# Fitting a nanobody to the sulfurtransferase GlpE

A protein surface that mixes exposed hydrocarbon with charged groups poses a double problem: a binder must cover the nonpolar atoms while leaving the polar ones either paired or in water. The target here, thiosulfate sulfurtransferase GlpE from Roseburia, presents such a surface across helices and neighboring loops.

Target sequence: MAFYTIYPRDIQNICFQKRVRVVDIREPQEYRKYHYPGAVNIPYSDEDSWCCRFSKYRPLLLYCEYGSTSLLAARKLGKEGYEVYTVIGGANAMQEQLRR

Starting nanobody: QVQLVESGGGVVQPGRSLRLSCAASGFVDLINIMGWYRQAPGKQRELVASIWRRSGKTNYADSVKGRFTISRDNSKNTMYLQMNSLKPEDTAVYYCATLVVYGYDMDSYWGQGTQVTVSS

Computed backbone of the complex, before any changes:
């Protein structure tokens, strides 16, 4: 099992220490309002083809709006052999940290 | 590729100041986040300060808040760390680091480090 839950404050250090791909799994309209700098938008889908677009040789860092969807996605990808990080509280929590 | 060159380190007495510089070259338009990390002997590398390119949002380690200031000169592609009220516990090798975005991938680039020693 290769998925990890992290807090928004941990994202930057993960990105500096590992060659991660940051994936925003929300719908494009939410991505356009706000997204982590450099994140790619790949909206989550239950179809198997969704996960096949990711290389297993780079760790993935996923976030959704509030954290629940990305946790489910991270668990699925972890079972498929990916190294995956998922953000507790999602984009909502990430934006709250910026306001501090 | 991004190349980073640090300067400004040295030996100083407690309470004094130093200003570190980090000159970036290469594909600098792709830089997403810039920052300073430090590593003291026997300790893990830790974040000191960072600045987001687009928003300018800064972040500081609790141990340096109010004493250190990160800034950037966009015209020179240079980042600075102003270190005031230096303490012996600030002794470390300081590394300039950047997060660079290539399409959908993020990579980090690091300088070679500059020594800061605070001692009487």
């Amino acid at each position: 099992m290769a998925f990890y839950t992290i807090y928004p404050r941990d994202i930057q250090n993960i990105c500096f220490q590992k060659r991660v791909r940051v994936v925003d799994i929300r719908e494009p309209q939410e991505y356009r309002k706000y997204h982590y700098p450099g994140a790619v938008n790949i909206p989550y889908s239950d179809e198997d083809s969704w996960c096949c677009r990711f290389s297993k040789y780079r760790p993935l860092l996923l976030y959704c709006e509030y954290g629940s969807t990305s946790l489910l996605a991270a668990r699925k990808l972890g079972k498929e052999g990916y190294e995956v990080y998922t953000v507790i509280g999602g984009a909502n929590a990430m934006q709250e940290q910026l306001r501090r | 590729q991004v190349q980073l060159v640090e300067s400004g380190g040295g030996v100083v007495q407690p309470g004094r100041s130093l200003r570190l510089s980090c000159a970036a070259s290469g594909f600098v338009d792709l830089i997403n986040i810039m920052g300073w990390y430090r590593q003291a002997p026997g300790k893990q590398r830790e974040l000191v300060a960072s600045i987001w390119r687009r928003s300018g949002k800064t972040n500081y380690a609790d141990s340096v808040k109010g004493r250190f200031t990160i800034s950037r000169d966009n015209s020179k592609n240079t980042m600075y760390l102003q270190m005031n009220s230096l303490k012996p516990e600030d002794t470390a090798v300081y590394y300039c680091a950047t997060l660079v975005v290539y399409g959908y991938d993020m990579d980090s680039y690091w300088g070679q480090g500059t020594q800061v020693t605070v001692s009487s």

Residues are numbered sequentially along each chain, not by an antibody scheme. At the start, binder residues Ile33, Tyr37, Ala97, Leu99, Ser108 and Trp110 surround target Phe16, while aspartates in the binder's third hypervariable loop, CDR3, pair with target Arg19, Arg21 and Arg58.

All binding outcomes are computed from predicted structures; nothing is measured. Each trial modifies the working design, meaning the best sequence so far.

## Trial 1: alanine in place of Thr58, histidine in place of Tyr104

This variant has far higher predicted affinity than the starting design. His104 keeps tyrosine's contact with target Val40 and adds hydrogen bonds to target Arg21 and Ala39, while binder position 58 makes no lasting contact before or after. Histidine seems the likelier contributor, but its effect is not isolated. Both substitutions are carried forward.

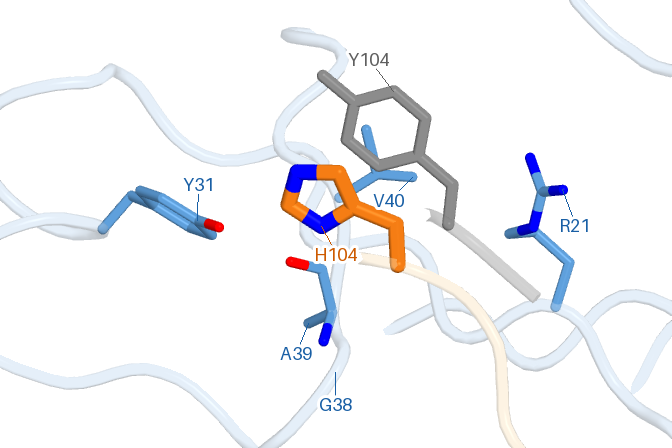
Histidine (orange) replaces binder Tyr104 (gray) near target Arg21, Ala39 and Val40 (blue). These views use one predicted model apiece and draw its polar contacts as dashes; the text follows the consensus of the predictions, so the two can differ.

## Trial 2: alanine in place of Leu99

In simulations, this variant is predicted to bind far less favorably than the working design, and no reliable complex emerges. Leu99 lies against target Cys15 and Phe16, and alanine's lone methyl group probably leaves a cavity there. Leucine stays.

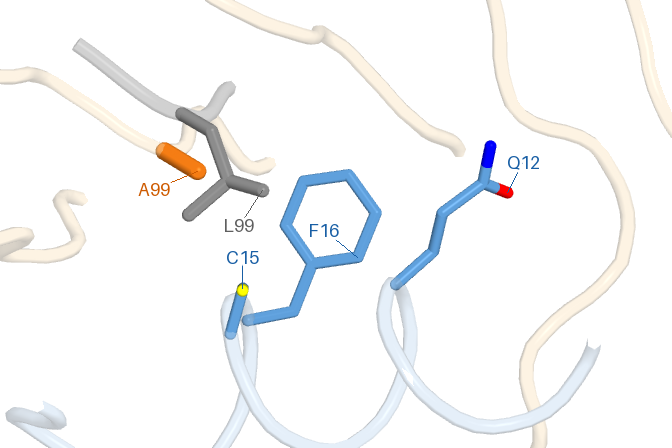
Alanine replaces binder Leu99 near target Cys15 and Phe16.

## Trial 3: valine in place of Ile33, aspartate in place of Leu99

Swap in this pair and predicted binding becomes much weaker, with no dependable placement on the target. Both original side chains touch target Phe16, and burying a carboxylate beside that ring would plausibly be costly. Neither substitution is kept.

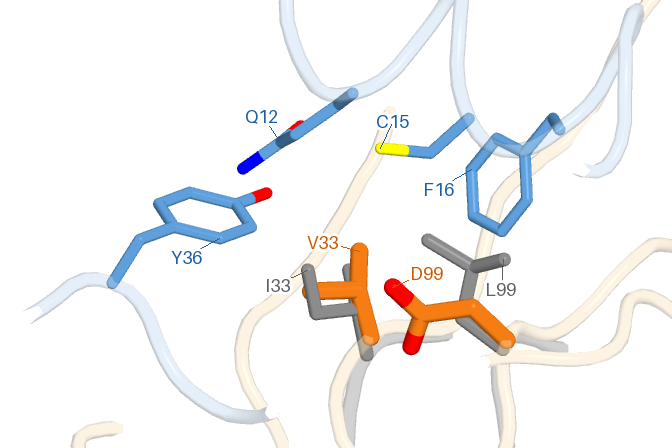
Valine and aspartate replace binder Ile33 and Leu99 near target Gln12, Cys15 and Phe16.

## Trial 4: tyrosine in place of Ile33, glutamine in place of Asp107

Predicted affinity falls far below that of the working design, and the pair is discarded. The bound geometry is uncertain, but tyrosine may crowd target Gln12 and Phe16, while neutral glutamine cannot preserve the salt bridge to target Arg19.

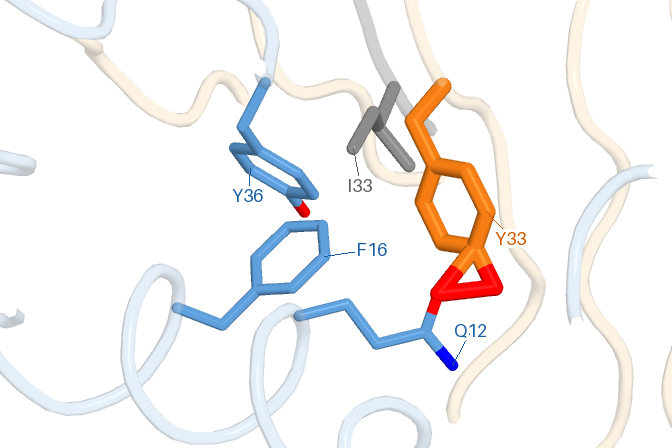
Tyrosine replaces binder Ile33 near target Gln12 and Phe16.

## Trial 5: valine in place of Ile33, tyrosine in place of His104

The modelled variant binds less favorably, so the working design stands. Valine still reaches target Phe16 but loses Gln12, and tyrosine gives up the hydrogen bond to the backbone of target Ala39. Added packing along CDR3 apparently fails to compensate.

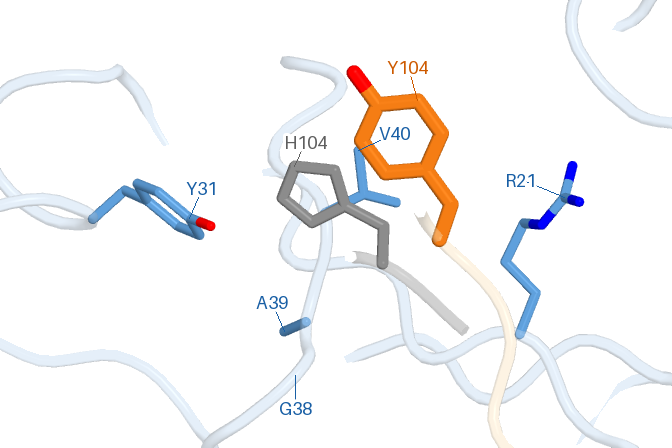
Tyrosine replaces binder His104 near target Arg21, Ala39 and Val40.

## Trial 6: leucine in place of Thr98, aspartate in place of Ser108

These substitutions yield a much weaker predicted binder with no well-defined pose, and are dropped. Thr98 only grazes target Phe16, whereas Ser108 rests against it and hydrogen-bonds to its backbone. Disturbing the serine is therefore the more plausible cause.

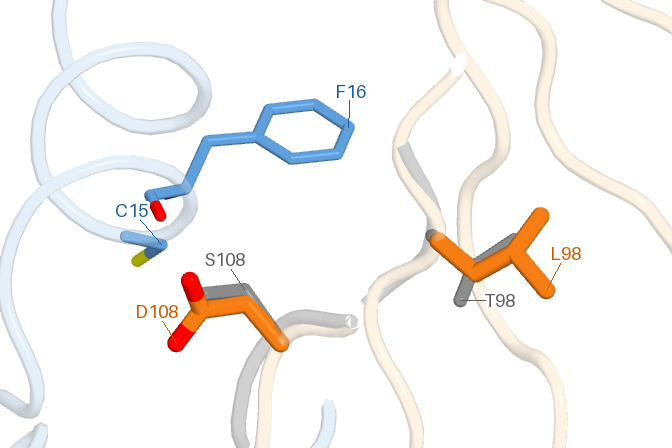
Leucine and aspartate replace binder Thr98 and Ser108, overlaid on the earlier pose near target Cys15 and Phe16.

## Trial 7: aspartate in place of Ser50, valine in place of Trp52

Computed affinity is lower, and the working design is unchanged. In CDR2, aspartate preserves serine's hydrogen bond to target Gln12, but valine loses tryptophan's contacts with target Tyr36 and Pro37. Removing the broad indole surface probably outweighs new contacts in CDR3.

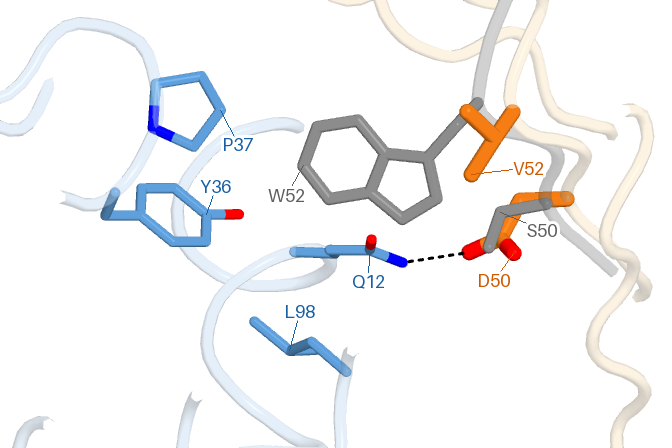
Aspartate and valine replace binder Ser50 and Trp52 near target Gln12, Tyr36 and Pro37.

## Trial 8: valine in place of Ile33, glutamate in place of Asp105

In simulations, this variant is predicted to bind more favorably than the working design. Glutamate, one methylene longer than aspartate, keeps the salt bridge to target Arg58 and exchanges Arg21 for Arg19. Valine again retains target Phe16 and loses Gln12. Better reach between charges may explain the gain, although neither substitution is tested alone. Both are adopted.

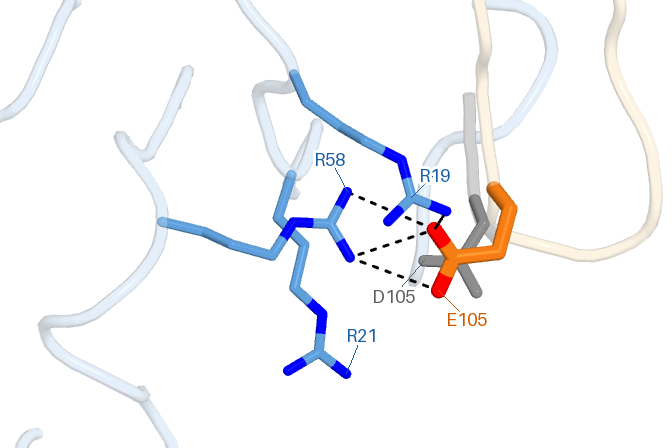
Glutamate replaces binder Asp105 among target Arg19, Arg21 and Arg58.

## Trial 9: aspartate in place of Ser108

Swap in aspartate alone and predicted binding ends up far weaker, without a trustworthy pose. Serine's small hydroxyl can donate a hydrogen bond to the backbone of target Phe16; a carboxylate cannot, and is costly to strip of water. This substitution could by itself account for trial 6. Serine stays.

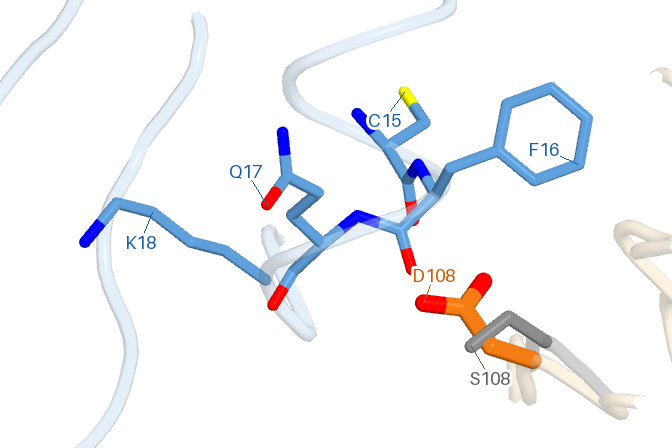
Aspartate replaces binder Ser108, overlaid on the earlier pose near target Phe16 and Gln17.

## Trial 10: isoleucine in place of Met106

This variant has higher predicted affinity and becomes the working design. Methionine touches target Cys15 and Tyr36, whereas isoleucine touches Cys15, Val22 and Gly38. Binder Val33 also gains contact with target Gln12. The branched, less flexible side chain probably fits this nonpolar patch more snugly.

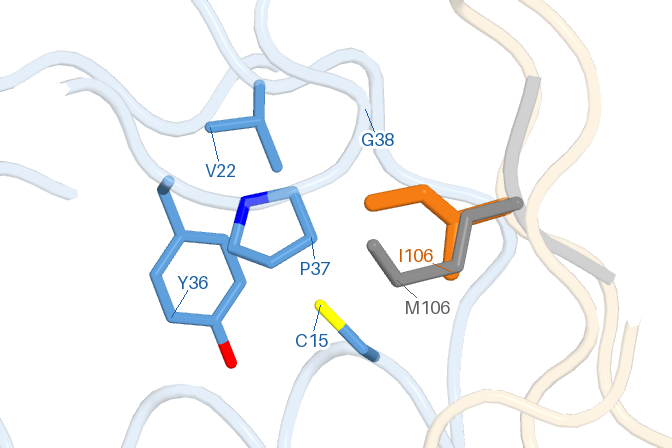
Isoleucine replaces binder Met106 near target Cys15, Val22, Tyr36 and Gly38.

## Trial 11: tryptophan in place of Gly35, aspartate in place of Glu105

The modelled variant binds far less favorably, cannot be placed reliably, and is rejected. Gly35 just brushes target Phe16, so an indole may occupy space that the ring needs. Aspartate shortens the reach toward target Arg19 and Arg58, but earlier designs accommodate it, making tryptophan the main suspect.

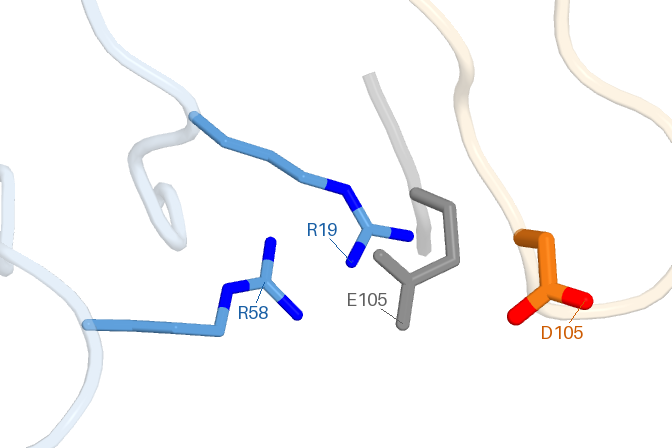
Aspartate replaces binder Glu105, overlaid on the earlier pose near target Arg19 and Arg58.

## Trial 12: tyrosine in place of Ser50, glycine in place of Ser108

With this pair, the nanobody is predicted to bind more weakly, and both serines stay. Tyrosine keeps the hydrogen bond to target Gln12, packs against it and bonds to the backbone of target Arg9. Glycine, however, loses both interactions with target Phe16, which may matter more.

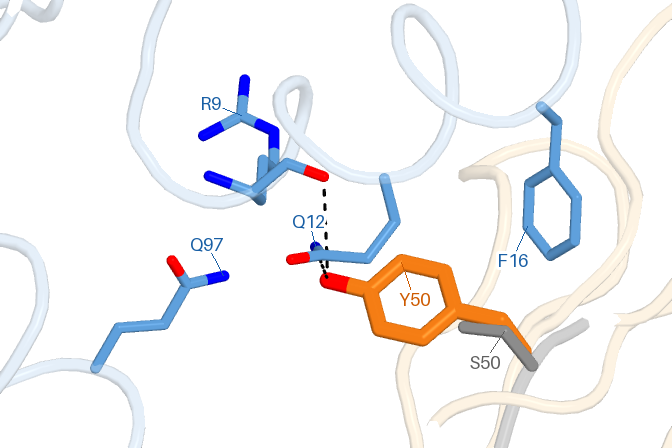
Tyrosine replaces binder Ser50 near target Arg9 and Gln12.

## Trial 13: tyrosine in place of Trp52, asparagine in place of Leu99

Predicted affinity is lower, and neither substitution is retained. Tyrosine keeps target Leu98 but trades Tyr36 and Pro37 for Gln12. Asparagine still touches target Cys15 and Phe16 and adds a hydrogen bond to the Cys15 backbone. The new polar interactions may not repay the loss of nonpolar surface.

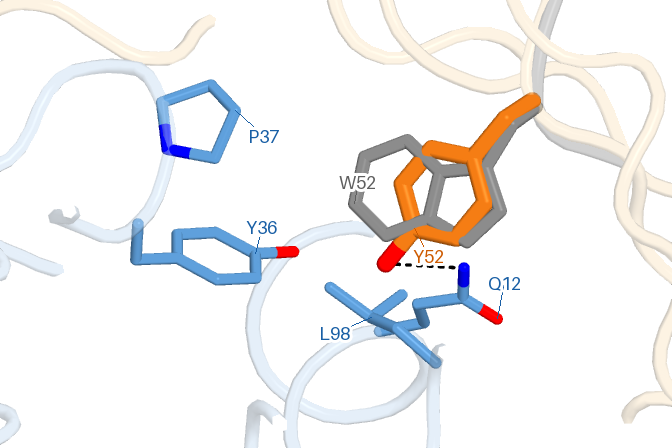
Tyrosine replaces binder Trp52 near target Gln12, Tyr36, Pro37 and Leu98.

## Trial 14: aspartate in place of Asn32, tryptophan in place of Ser108

In simulations, predicted binding is far less favorable and no convincing complex forms. Aspartate puts a charge where asparagine meets target Pro37, and tryptophan is probably too large for serine's place against target Phe16. The pair is set aside.

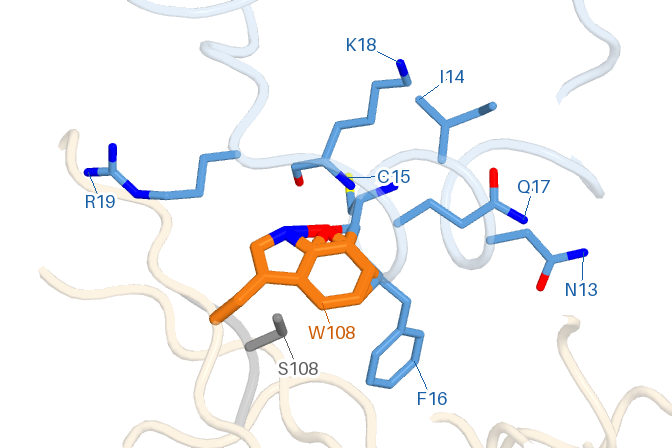
Tryptophan replaces binder Ser108 near target Cys15, Phe16 and Gln17.

## Trial 15: tyrosine in place of both Ser50 and Asp107

Swap in both tyrosines and predicted binding is about the same, so the working design stands. Tyr50 repeats its contacts with target Arg9 and Gln12, while Tyr107 replaces the salt bridge to target Arg19 with a hydrogen bond and packing. Unless opposing effects cancel here, glycine is the likelier liability in trial 12.

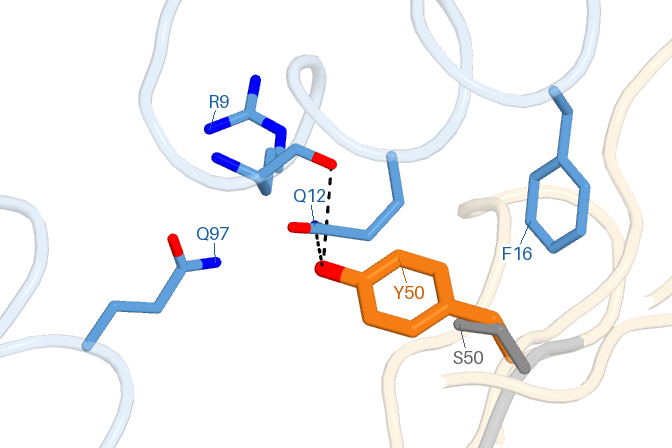
Tyrosine replaces binder Ser50 near target Arg9, Gln12 and Gln97.

## Trial 16: asparagine in place of Val33, valine in place of Ala97

This variant has lower computed affinity and is not kept. Val97 touches target Phe16 as alanine does, but Asn33 loses that ring and retains only target Gln12. Polarity at binder position 33 may be responsible, though extra bulk at 97 cannot be excluded.

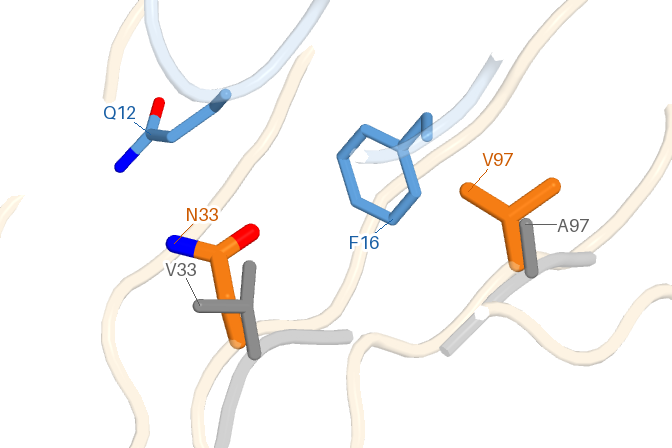
Asparagine and valine replace binder Val33 and Ala97 near target Gln12 and Phe16.

## Trial 17: isoleucine in place of Leu99, tyrosine in place of His104

The modelled variant binds about as favorably as the working design, which stays unchanged. Isoleucine preserves leucine's contacts with target Cys15 and Phe16. Tyrosine lies against target Ala39 and Val40 without histidine's hydrogen bond, a reason for caution in crediting that bond with the gain in trial 1.

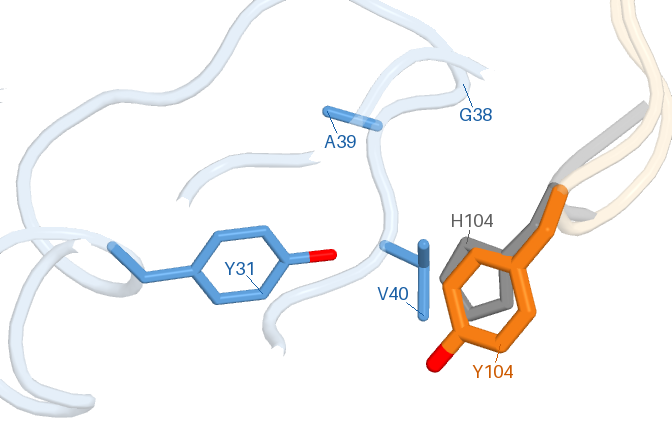
Tyrosine replaces binder His104 near target Ala39 and Val40.

## Trial 18: aspartate in place of His104, threonine in place of Ser108

Together these give a much weaker predicted binder and are discarded. Aspartate trades the hydrogen bond to target Ala39 for a salt bridge to Arg21, and threonine shifts serine's hydrogen bond from target Phe16 to Cys15. Binder Lys57, Glu105 and Ile106 lose interactions with target Arg100, Arg19 and Cys15, respectively, suggesting that the disturbance spreads across the interface.

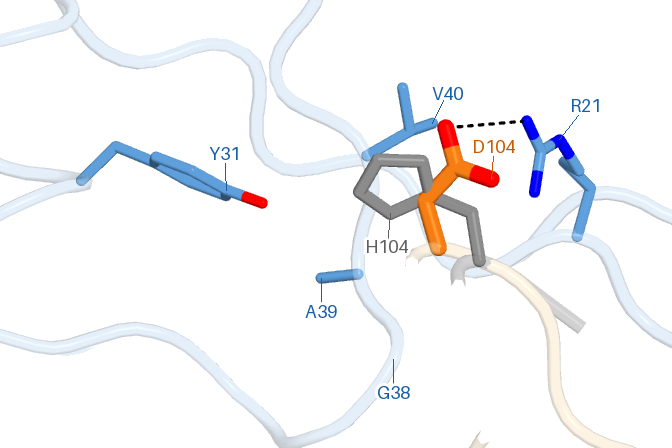
Aspartate replaces binder His104 near target Arg21, Ala39 and Val40.

## Trial 19: methionine in place of Thr98

Predicted affinity is similar to that of the working design, and threonine stays. Either residue only skims target Phe16, so this side chain probably contributes little to the interface.

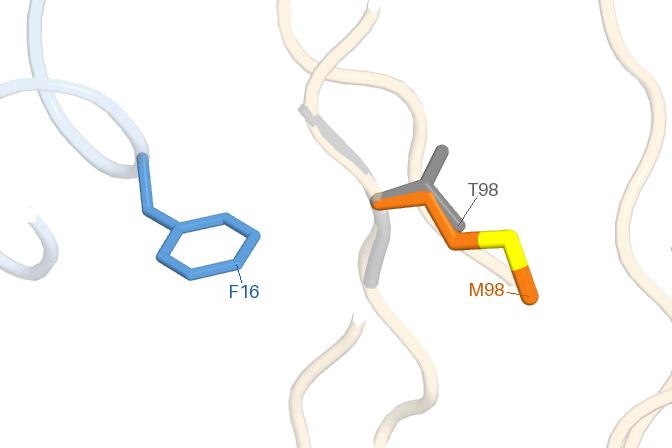
Methionine replaces binder Thr98 near target Phe16.

## The resulting design

The best design is that of trial 10, with Val33, Ala58, His104, Glu105 and Ile106. Its interface is modelled with confidence, and its predicted binding is far stronger than at the start.

Final nanobody: QVQLVESGGGVVQPGRSLRLSCAASGFVDLINVMGWYRQAPGKQRELVASIWRRSGKANYADSVKGRFTISRDNSKNTMYLQMNSLKPEDTAVYYCATLVVYGHEIDSYWGQGTQVTVSS

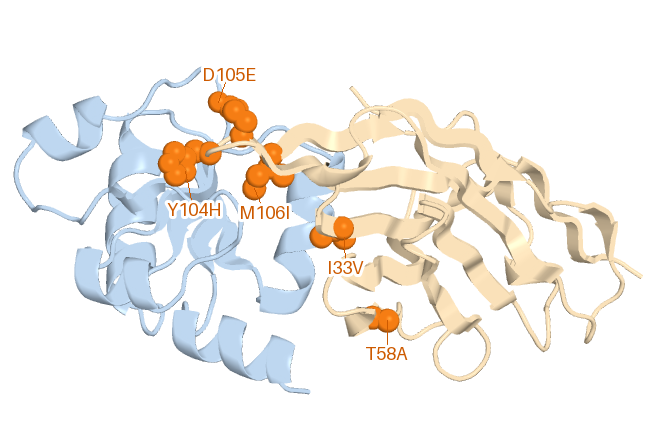
The final complex shows the target in pale blue, the binder in pale orange and the substituted side chains as orange spheres.

## What this target asks of a binder

The predictions favor a close-fitting, largely nonpolar enclosure for target Phe16. On the binder, this means valine or isoleucine at 33, leucine or isoleucine at 99, and serine at 108 to hydrogen-bond to the target backbone. Framework residues Tyr37 and Trp110, which are never varied, add aromatic walls.

Around this core, the favored binder has isoleucine at 106 against target Cys15 and Val22, glutamate at 105 between target Arg19 and Arg58, and tryptophan at 52 across target Tyr36, Pro37 and Leu98. A ring at binder position 104 suits target Val40, while binder positions 50, 98 and 107 appear more permissive.

The clearest changes to avoid are alanine at binder position 99 and aspartate at 108. Paired substitutions also argue against polar residues at 33 or 99, bulky rings at 33 or 35, and the other replacements tried for Ser108. In these predictions, extra contacts at the rim do not make up for a disturbed fit around target Phe16.